# Mutating a nanobody against an HPr domain-containing protein

The target was an HPr domain-containing protein from unclassified Gammaproteobacteria.

Target sequence, possibly one domain of the protein: MDSVHRQTVQIVNRLGLHARASSRFVQTAQRYAADVTVNVESRTANGKSIMSVMGLEGSCGKDIEIITTGEDATAALSALVDLIAARFGEAE

Starting nanobody, numbered sequentially along the chain: QVQLQESGGGLVQAGGSLRLSCAASGRTDSRYKMGWFRQAPGKEREFVATVYLGIPVTVYADFVKGRFTLSRDNAKNMVYLQMNSLKPEDTAVYYCGAGRVGTGASETERYDYWGQGTQVTVSS

This is the structural model for those sequences.
Amino acid sequence: MDSVHRQTVQIVNRLGLHARASSRFVQTAQRYAADVTVNVESRTANGKSIMSVMGLEGSCGKDIEIITTGEDATAALSALVDLIAARFGEAE
Amino acid sequence: QVQLQESGGGLVQAGGSLRLSCAASGRTDSRYKMGWFRQAPGKEREFVATVYLGIPVTVYADFVKGRFTLSRDNAKNMVYLQMNSLKPEDTAVYYCGAGRVGTGASETERYDYWGQGTQVTVSS
Repeated sequence: MDSVHRQTVQIVNRLGLHARASSRFVQTAQRYAADVTVNVESRTANGKSIMSVMGLEGSCGKDIEIITTGEDATAALSALVDLIAARFGEAE
Repeated sequence: QVQLQESGGGLVQAGGSLRLSCAASGRTDSRYKMGWFRQAPGKEREFVATVYLGIPVTVYADFVKGRFTLSRDNAKNMVYLQMNSLKPEDTAVYYCGAGRVGTGASETERYDYWGQGTQVTVSS
């Protein structure tokens, strides 16, 4: 039985979850075995699917809820939170 | 450029509590995170908890759930780890770490600066 880990984080990079940021999110999530589900407002995405994540409309200032499940769920969550805190590697 | 000093370790009986403190000096801006790791003899360093300085988020390791609380005092540049319901398996040297966000291939490589550690010993 795997625990469910969830965290809500505010998107802080100016462009939000545009194509490049979404690609980095998905690439990071894909490093882990855990399932990754992402919510923005009423929209839900598979965190390992670029098309799904791009459909979230995650603009700067919106909250993103990340839900991870699996043996490495905590590591996956931590890595994704760290990526968001780093503005997806963007200067602003 | 960031210097870290832990305090608050000691000997406590099982079921007891300790509060660890980490004083940071130097530059810690919104691009940083601070956290706690621990290392028992013969084991690898283990993630405990992290707080991000640029977003209001704290992440805990699974084993911590409900027992430890990480907090910070930005005015004093301090991070605290309140440890309750301590168990003998919590015995370890506890390290405070700080690092820039968005780095490293492993949890320990994500932290650029480390304190010297403070010993926590929990007797049965």

However plausible they seem, all structures and binding effects here were computed, not measured.

## Round 1: I55V, V57A

Shortening two CDR2 side chains with I55V and V57A was predicted to boost binding. Ile55 had packed on the target's Ala85, whereas Val55 also reached Val9 and Val12. Ala57 kept target Gln7 but gave up Val9 and Val81. The binder's Phe47 gained packing on target Thr74, although its Tyr52 lost a hydrogen bond to Asp82. Smaller side chains may have let the loop settle differently. This variant became the parent, the basis for further mutations.

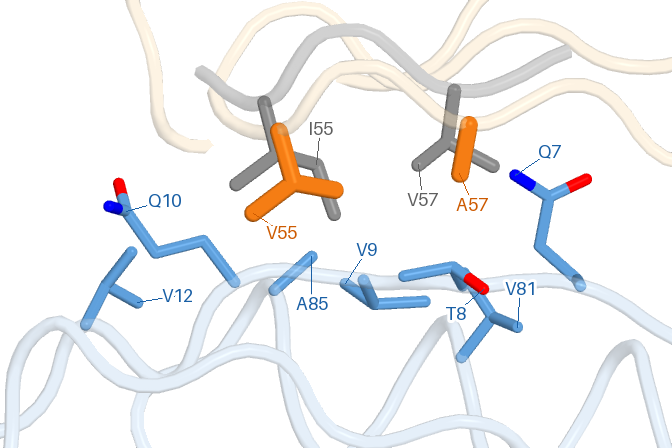
I55V and V57A, with old side chains in gray, new ones in orange, and target residues including Gln7, Val9, Val12 and Ala85 in blue. Each close-up shows one of several predicted models, with close polar atoms joined by dashes; the description keeps to bonds found in a majority of the models.

## Round 2: K33H, G54N, T103S, S106Y

With K33H, G54N, T103S and S106Y, the modelled interface improved. In CDR3, Tyr106 lay against the target's helical Thr74, Ala75 and Ser78, where serine had made no lasting contact. Asn54 hydrogen-bonded to the backbone of target Ala85.

His33 gave up lysine's salt bridge to target Asp82, but that carboxylate gained hydrogen bonds from the binder's Tyr52 and the backbones of Ser103 and Gly104, which plausibly compensated. All four mutations were carried forward, their separate contributions unknown.

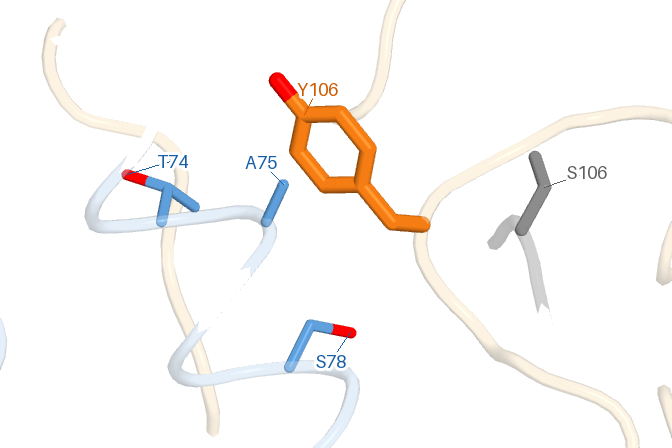
S106Y beside target Thr74, Ala75 and Ser78, with the old binder laid onto the new pose.

## Round 3: T58I, R100S

The pair T58I and R100S was computed to be highly unfavorable. Ile58 formed a backbone hydrogen bond to target Gln7, which threonine had only grazed, and position 100 had no stable contact before or after. The binder's Arg31 approached the like-charged target Arg87, and its Asp62 stopped packing on His5. Repulsion may have contributed, though these changes hardly explained so large a loss.

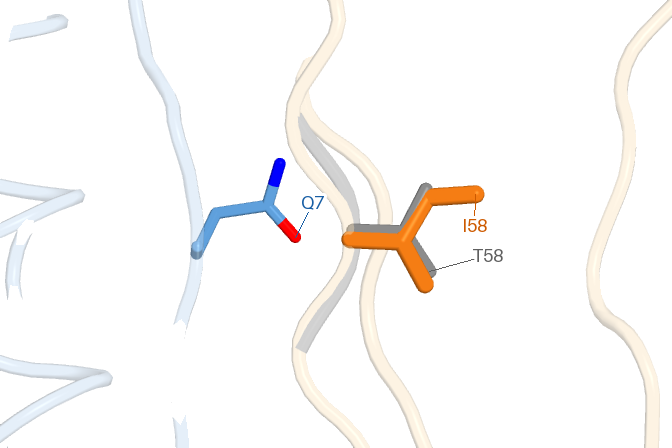
T58I next to target Gln7.

## Round 4: Y52F, T58A, V101P, Y106F

Together, Y52F, T58A, V101P and Y106F were predicted to diminish binding sharply. No reliable bound structure emerged, so only the parent's contacts offered clues. Phenylalanine lacked the hydroxyl that Tyr52 donated to target Asp82, while proline could have constrained CDR3 where Val101 rested on target Ala85 and Ala86. The parent was kept.

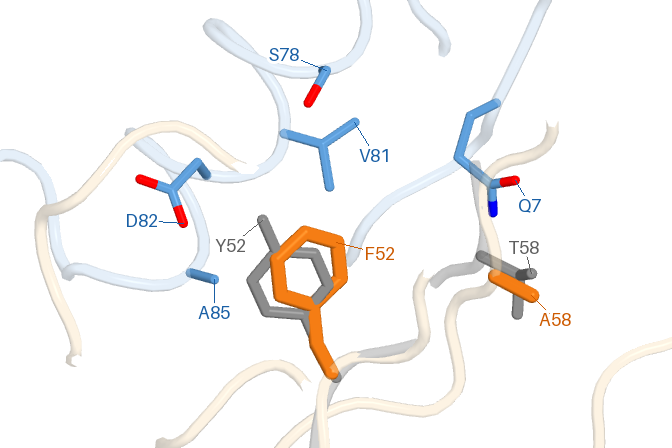
Y52F and T58A near target Gln7, Val81, Asp82 and Ala85, with the variant laid onto the parent's pose.

## Round 5: N54L, V55I, V101L, Y106F

The combination of N54L, V55I, V101L and Y106F was expected to hurt greatly, and its placement on the target was uncertain. Leucine's side chain could not reproduce a polar contact like that of Asn54 with the target's Ala85 backbone. Ile55 and Leu101 also added bulk where valines already touched Ala85, so crowding was another possibility.

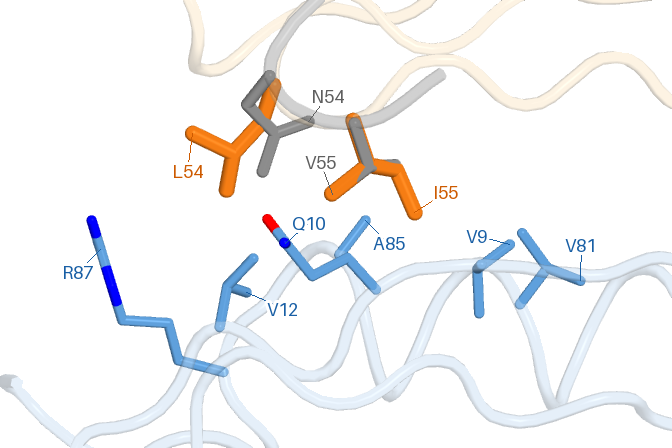
V55I and N54L near target Val9, Val12, Ala85 and Arg87.

## Round 6: V55Y, T58R, G102F, S103P

After V55Y, T58R, G102F and S103P, the modelled interface deteriorated severely, leaving no trustworthy pose. The parent's Gly102 and Ser103 had bonded to target Asp82 through their backbones. Proline has no amide hydrogen to donate, and phenylalanine restricts a backbone more than glycine does. Tyr55 may also have been too large for valine's place against target Val9 and Val12.

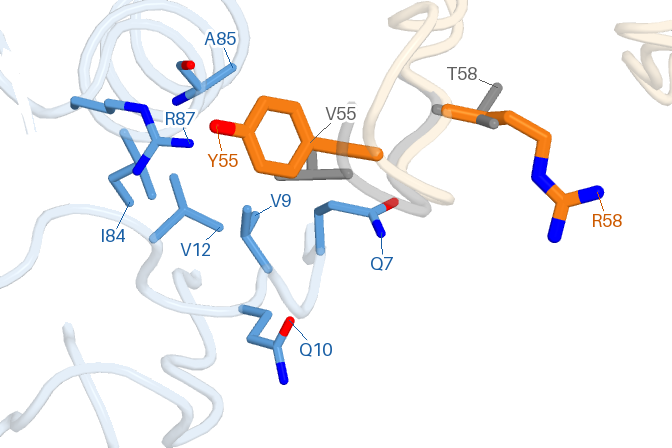
V55Y and T58R near target Gln7, Val9, Val12 and Ala85, with the variant laid onto the parent's pose.

## Round 7: Y52K, N54Q, G102L, S103A

Introducing Y52K, N54Q, G102L and S103A was computed to be strongly unfavorable. The variant could not be docked with confidence. Lysine might seem a natural partner for target Asp82, but Tyr52 had also supplied a ring that covered Val81 and Ala85. Losing that ring, or the flexibility of the binder's Gly102, could have mattered more than gaining a charge.

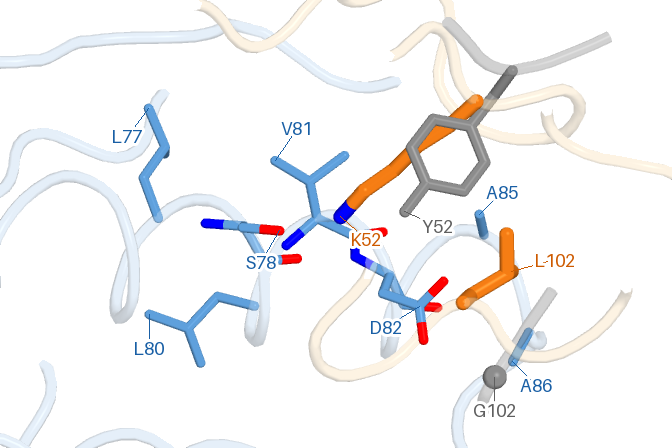
Y52K and G102L near target Val81, Asp82, Ala85 and Ala86, with the variant laid onto the parent's pose.

## Round 8: T58L, S103Q

T58L with S103Q was predicted to diminish binding. Gln103 preserved serine's backbone hydrogen bond to target Asp82, and Leu58 added a backbone bond to target Gln7. The contacts therefore did not explain the decline, and an extra hydrogen bond was not enough to displace the parent.

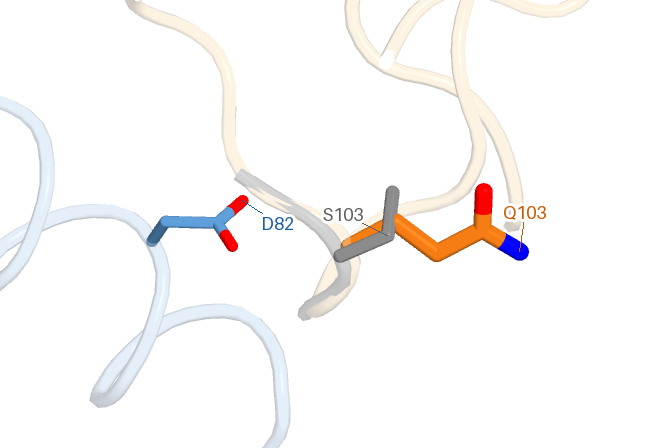
S103Q beside target Asp82.

## Round 9: G102I, G104D

Replacing two CDR3 glycines through G102I and G104D was expected to hurt badly. Both had offered backbone hydrogen bonds to target Asp82, and without them no dependable complex was obtained. Glycine permits turns that branched isoleucine resists, so the loop may have lost its shape. Asp104 would also have brought a negative charge toward the target's carboxylate.

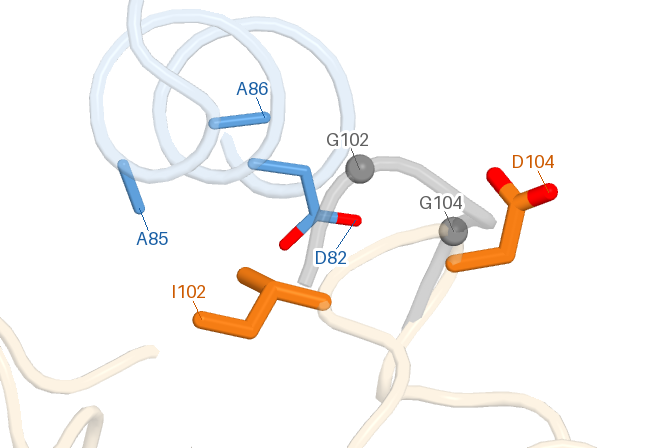
G104D and G102I near target Asp82, Ala85 and Ala86.

## Round 10: Y52D, A57L, R100Y, A105S

The set Y52D, A57L, R100Y and A105S was predicted to diminish binding drastically. The binding mode was left unresolved. Aspartate at 52 traded a ring and a hydrogen-bond donor for a charge likely to repel target Asp82. Leu57 also demanded more room where alanine had fitted against target Gln7 and Val9. Any individual effect at binder positions 100 and 105 was hidden.

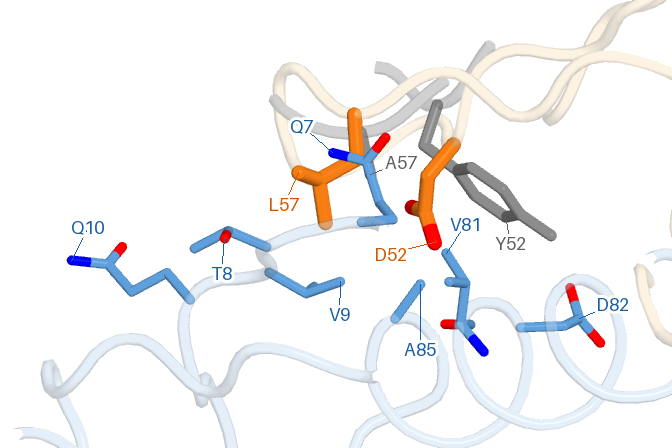
A57L and Y52D near target Gln7, Val9, Val81 and Asp82, with the variant laid onto the parent's pose.

## Round 11: H33K, S103T, Y106S, T108L

When H33K, S103T, Y106S and T108L were combined, the modelled interface deteriorated. Lys33 restored the salt bridge to target Asp82, but the backbone bonds from binder positions 103 and 104 disappeared. Ser106 lost tyrosine's packing on the target helix, and Leu108, like threonine, stayed clear of the target. The salt bridge apparently did not make up for the lost CDR3 contacts.

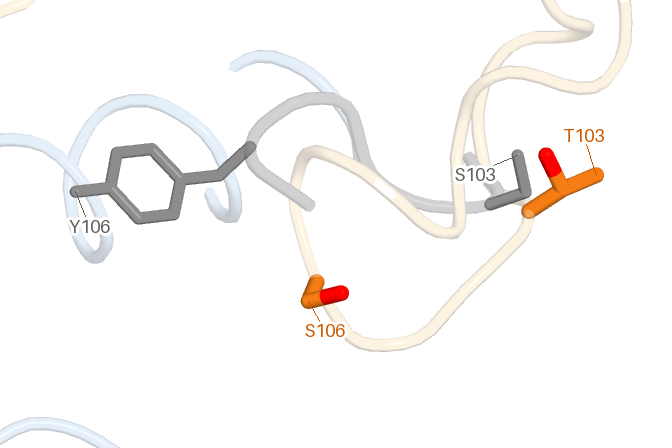
Y106S and S103T, with the old binder laid onto the new pose and no target residue close enough to be drawn.

## Round 12: G104R, Y106F

G104R and Y106F were computed to be very unfavorable. Despite its complementary charge, Arg104 only brushed target Asp82, losing glycine's backbone bond. Phe106 retained target Ser78 but not Thr74 or Ala75. The nanobody shifted, and its Phe47 and Val59 came away from target Thr74 and Leu77. Position 104 may have needed a small, flexible residue more than a charged one.

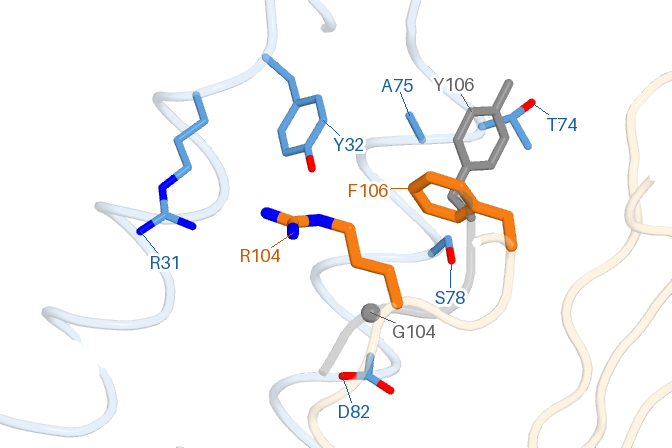
Y106F and G104R with target Thr74, Ala75, Ser78 and Asp82.

## Round 13: V55I, Y106S

Restoring the starting residues with V55I and Y106S was expected to hurt. Ile55 touched the same target residues as valine, whereas Ser106 abandoned the helix. The binder's Arg110 formed a salt bridge with target Asp82, while Ser103 and Gly104 lost their backbone bonds to it. As in round 11, this suggested that the ring at 106 helped hold CDR3 in place.

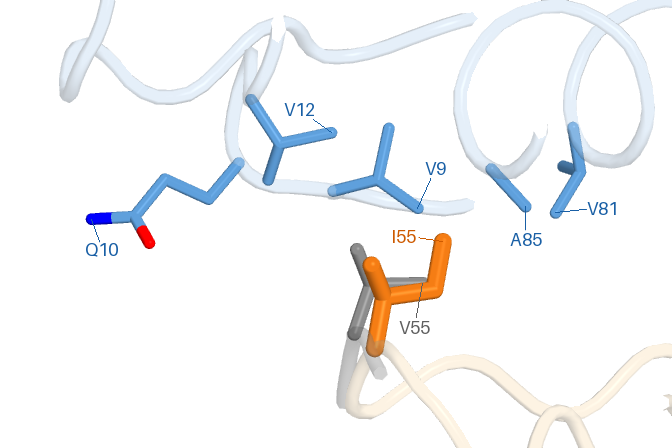
V55I among target Val9, Val12 and Ala85.

## Round 14: S103G, A105V

The modelled interface deteriorated markedly with S103G and A105V. Gly103 kept the backbone bond to target Asp82, and Val105, like alanine, scarcely met Ser78. The losses lay farther away, where the binder's Phe47, Ala57 and Val59 no longer packed on target Thr74, Gln7 and Leu77, respectively. A change in CDR3 shape may have altered how the whole nanobody sat.

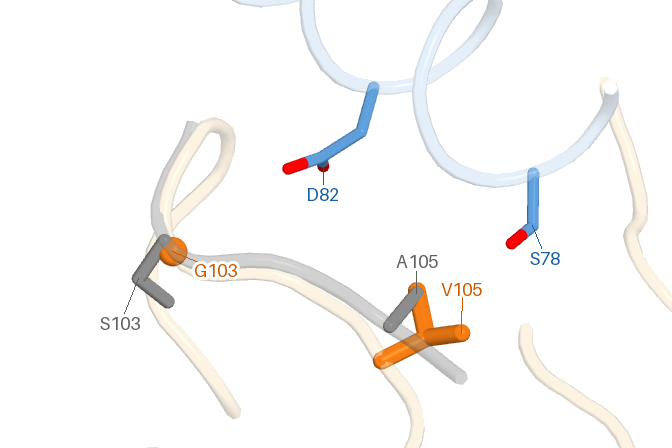
S103G and A105V near target Ser78 and Asp82.

## Round 15: V55I, Y106F

Two conservative mutations, V55I and Y106F, were predicted to diminish binding greatly. Phe106 kept tyrosine's packing partners, but Ile55 lost target Val12, and the binder's Phe47, Ala57 and Val59 lost the same contacts as in round 14. Since Ile55 was also present in round 13, phenylalanine appeared to fare worse than serine in that background, a difference the local contacts did not explain.

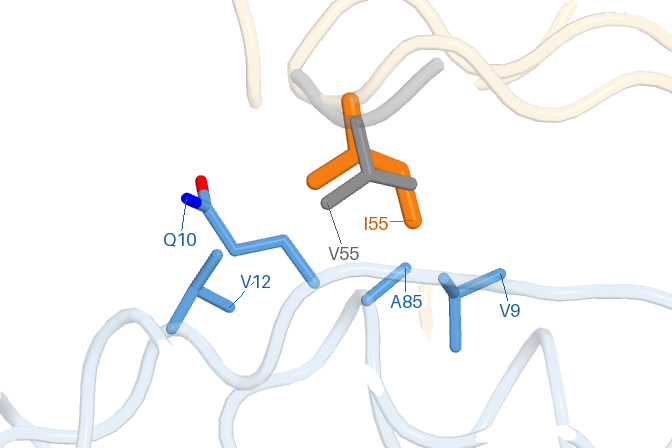
V55I beside target Val9, Gln10, Val12 and Ala85.

## Round 16: T28I, A105S

T28I together with A105S was expected to help. Position 28 in CDR1 had no persistent target contact either way. Ser105 hydrogen-bonded to target Ser78, which alanine had merely skimmed, although Tyr106 stopped packing on that residue.

CDR2 also engaged more fully. Asn54 packed on target Ala85, while Val55 reached Ile84 and formed a backbone-to-backbone hydrogen bond with Gln10 on a target strand. The small hydroxyl at 105 was the more obvious contributor, but it was never tested alone. Both mutations entered the new parent.

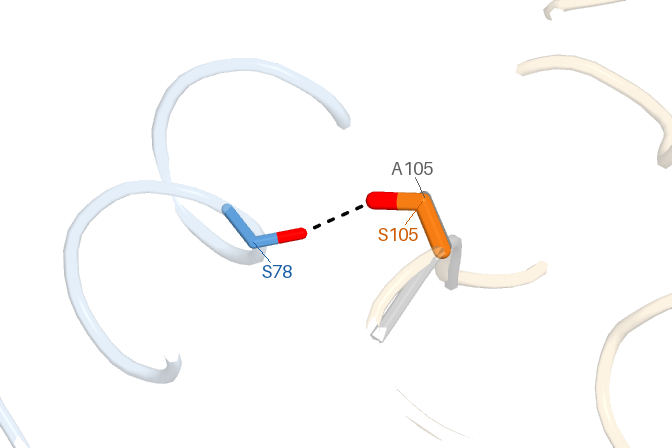
A105S beside target Ser78.

## Round 17: R100K, V101P

The CDR3 mutations R100K and V101P were computed to be strongly unfavorable. Lys100 remained as marginal to target Asp82 as arginine had been, and Pro101 kept valine's packing on Ala85 and Ala86. However, the binder's Phe47 and Val59 lost target Thr74 and Leu77, and its Asp62 exchanged a bond to Ser3 for one to Thr74. Proline's rigidity might have repositioned the binder.

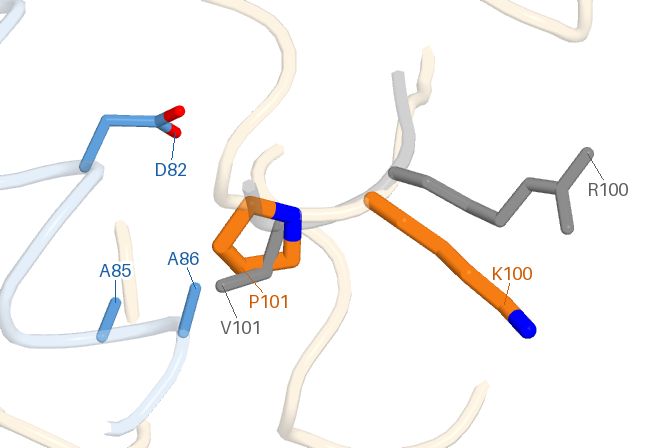
V101P and R100K near target Asp82, Ala85 and Ala86.

## Round 18: H33Y, V59I, S105Y, Y106W

Enlarging four side chains with H33Y, V59I, S105Y and Y106W was expected to hurt severely. No convincing bound arrangement was found. Val59 had nestled against target Leu77, Ser78 and Val81, with Ser105 bonded to Ser78 and Tyr106 against Thr74 and Ala75. Several larger residues along this one helix may simply not have fitted.

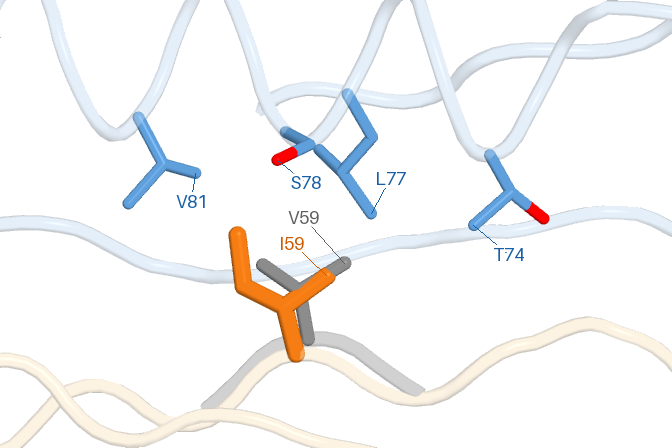
V59I near target Leu77, Ser78 and Val81, with the variant laid onto the parent's pose.

## Round 19: Y52F, Y106T

With Y52F and Y106T, the modelled interface deteriorated steeply. Phe52 kept tyrosine's packing but lost the hydrogen bond to target Asp82. Thr106 left target Thr74 and Ala75 and made only glancing contact with Ser78. The binder's Val55 also lost target Val12, Ile84 and its backbone bond to Gln10. Either missing tyrosine could have loosened the fit, and the parent was kept.

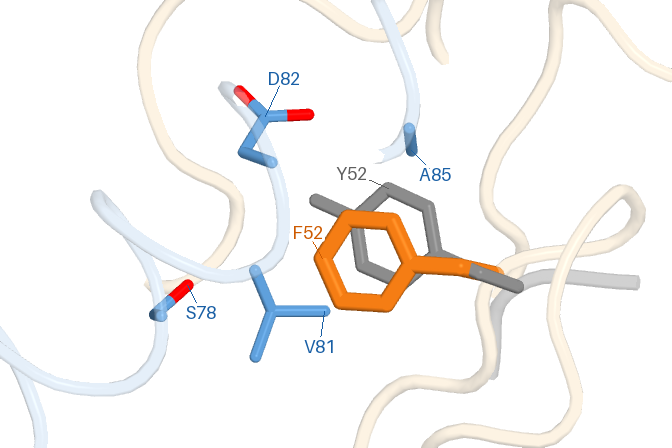
Y52F among target Ser78, Val81, Asp82 and Ala85.

## The resulting design

The best design came from round 16 and carried T28I, K33H, G54N, I55V, V57A, T103S, A105S and S106Y. Its interface was modelled with confidence, and it was predicted to bind far better than the starting nanobody.

Final sequence: QVQLQESGGGLVQAGGSLRLSCAASGRIDSRYHMGWFRQAPGKEREFVATVYLNVPATVYADFVKGRFTLSRDNAKNMVYLQMNSLKPEDTAVYYCGAGRVGSGSYETERYDYWGQGTQVTVSS

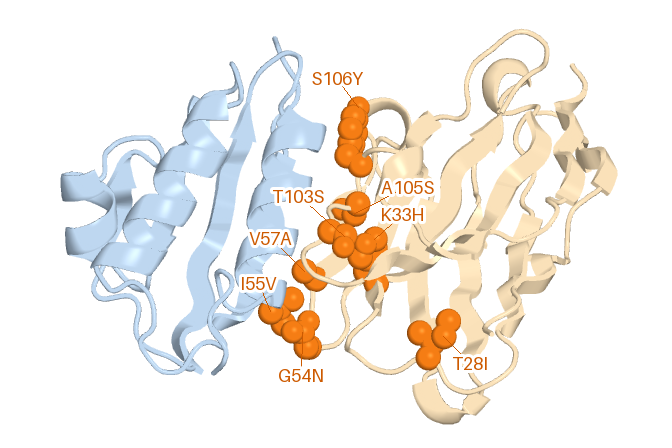
The final complex, with the target in pale blue, the binder in pale orange and side chains that differ from the start as orange spheres.

## What this target wants from a binder

The predictions favored surrounding target Asp82 with neutral hydrogen-bond donors: the binder's Tyr52 hydroxyl and the backbones of Gly102, Ser103 and Gly104. Along the same helix, they favored a small hydroxyl at binder position 105 for Ser78, tyrosine at 106 for Thr74 and Ala75, and valine at 101 for Ala85 and Ala86.

In CDR2, the models preferred compact side chains. Val55 fitted between the target's strand and helix, Ala57 met Gln7, and Val59 covered Leu77, Ser78 and Val81, while polar Asn54 bonded to the Ala85 backbone. From the framework, Phe47 packed on target Thr74 and Asp62 bonded to Ser3 and His5.

Because mutations always came in groups, these preferences remained inferences. The predictions argued against replacing either tyrosine, enlarging the CDR3 glycines, putting proline in that loop, crowding CDR2 or bringing acidic residues toward target Asp82. They also favored keeping the backbone hydrogen bonds to that residue over trading them for a salt bridge.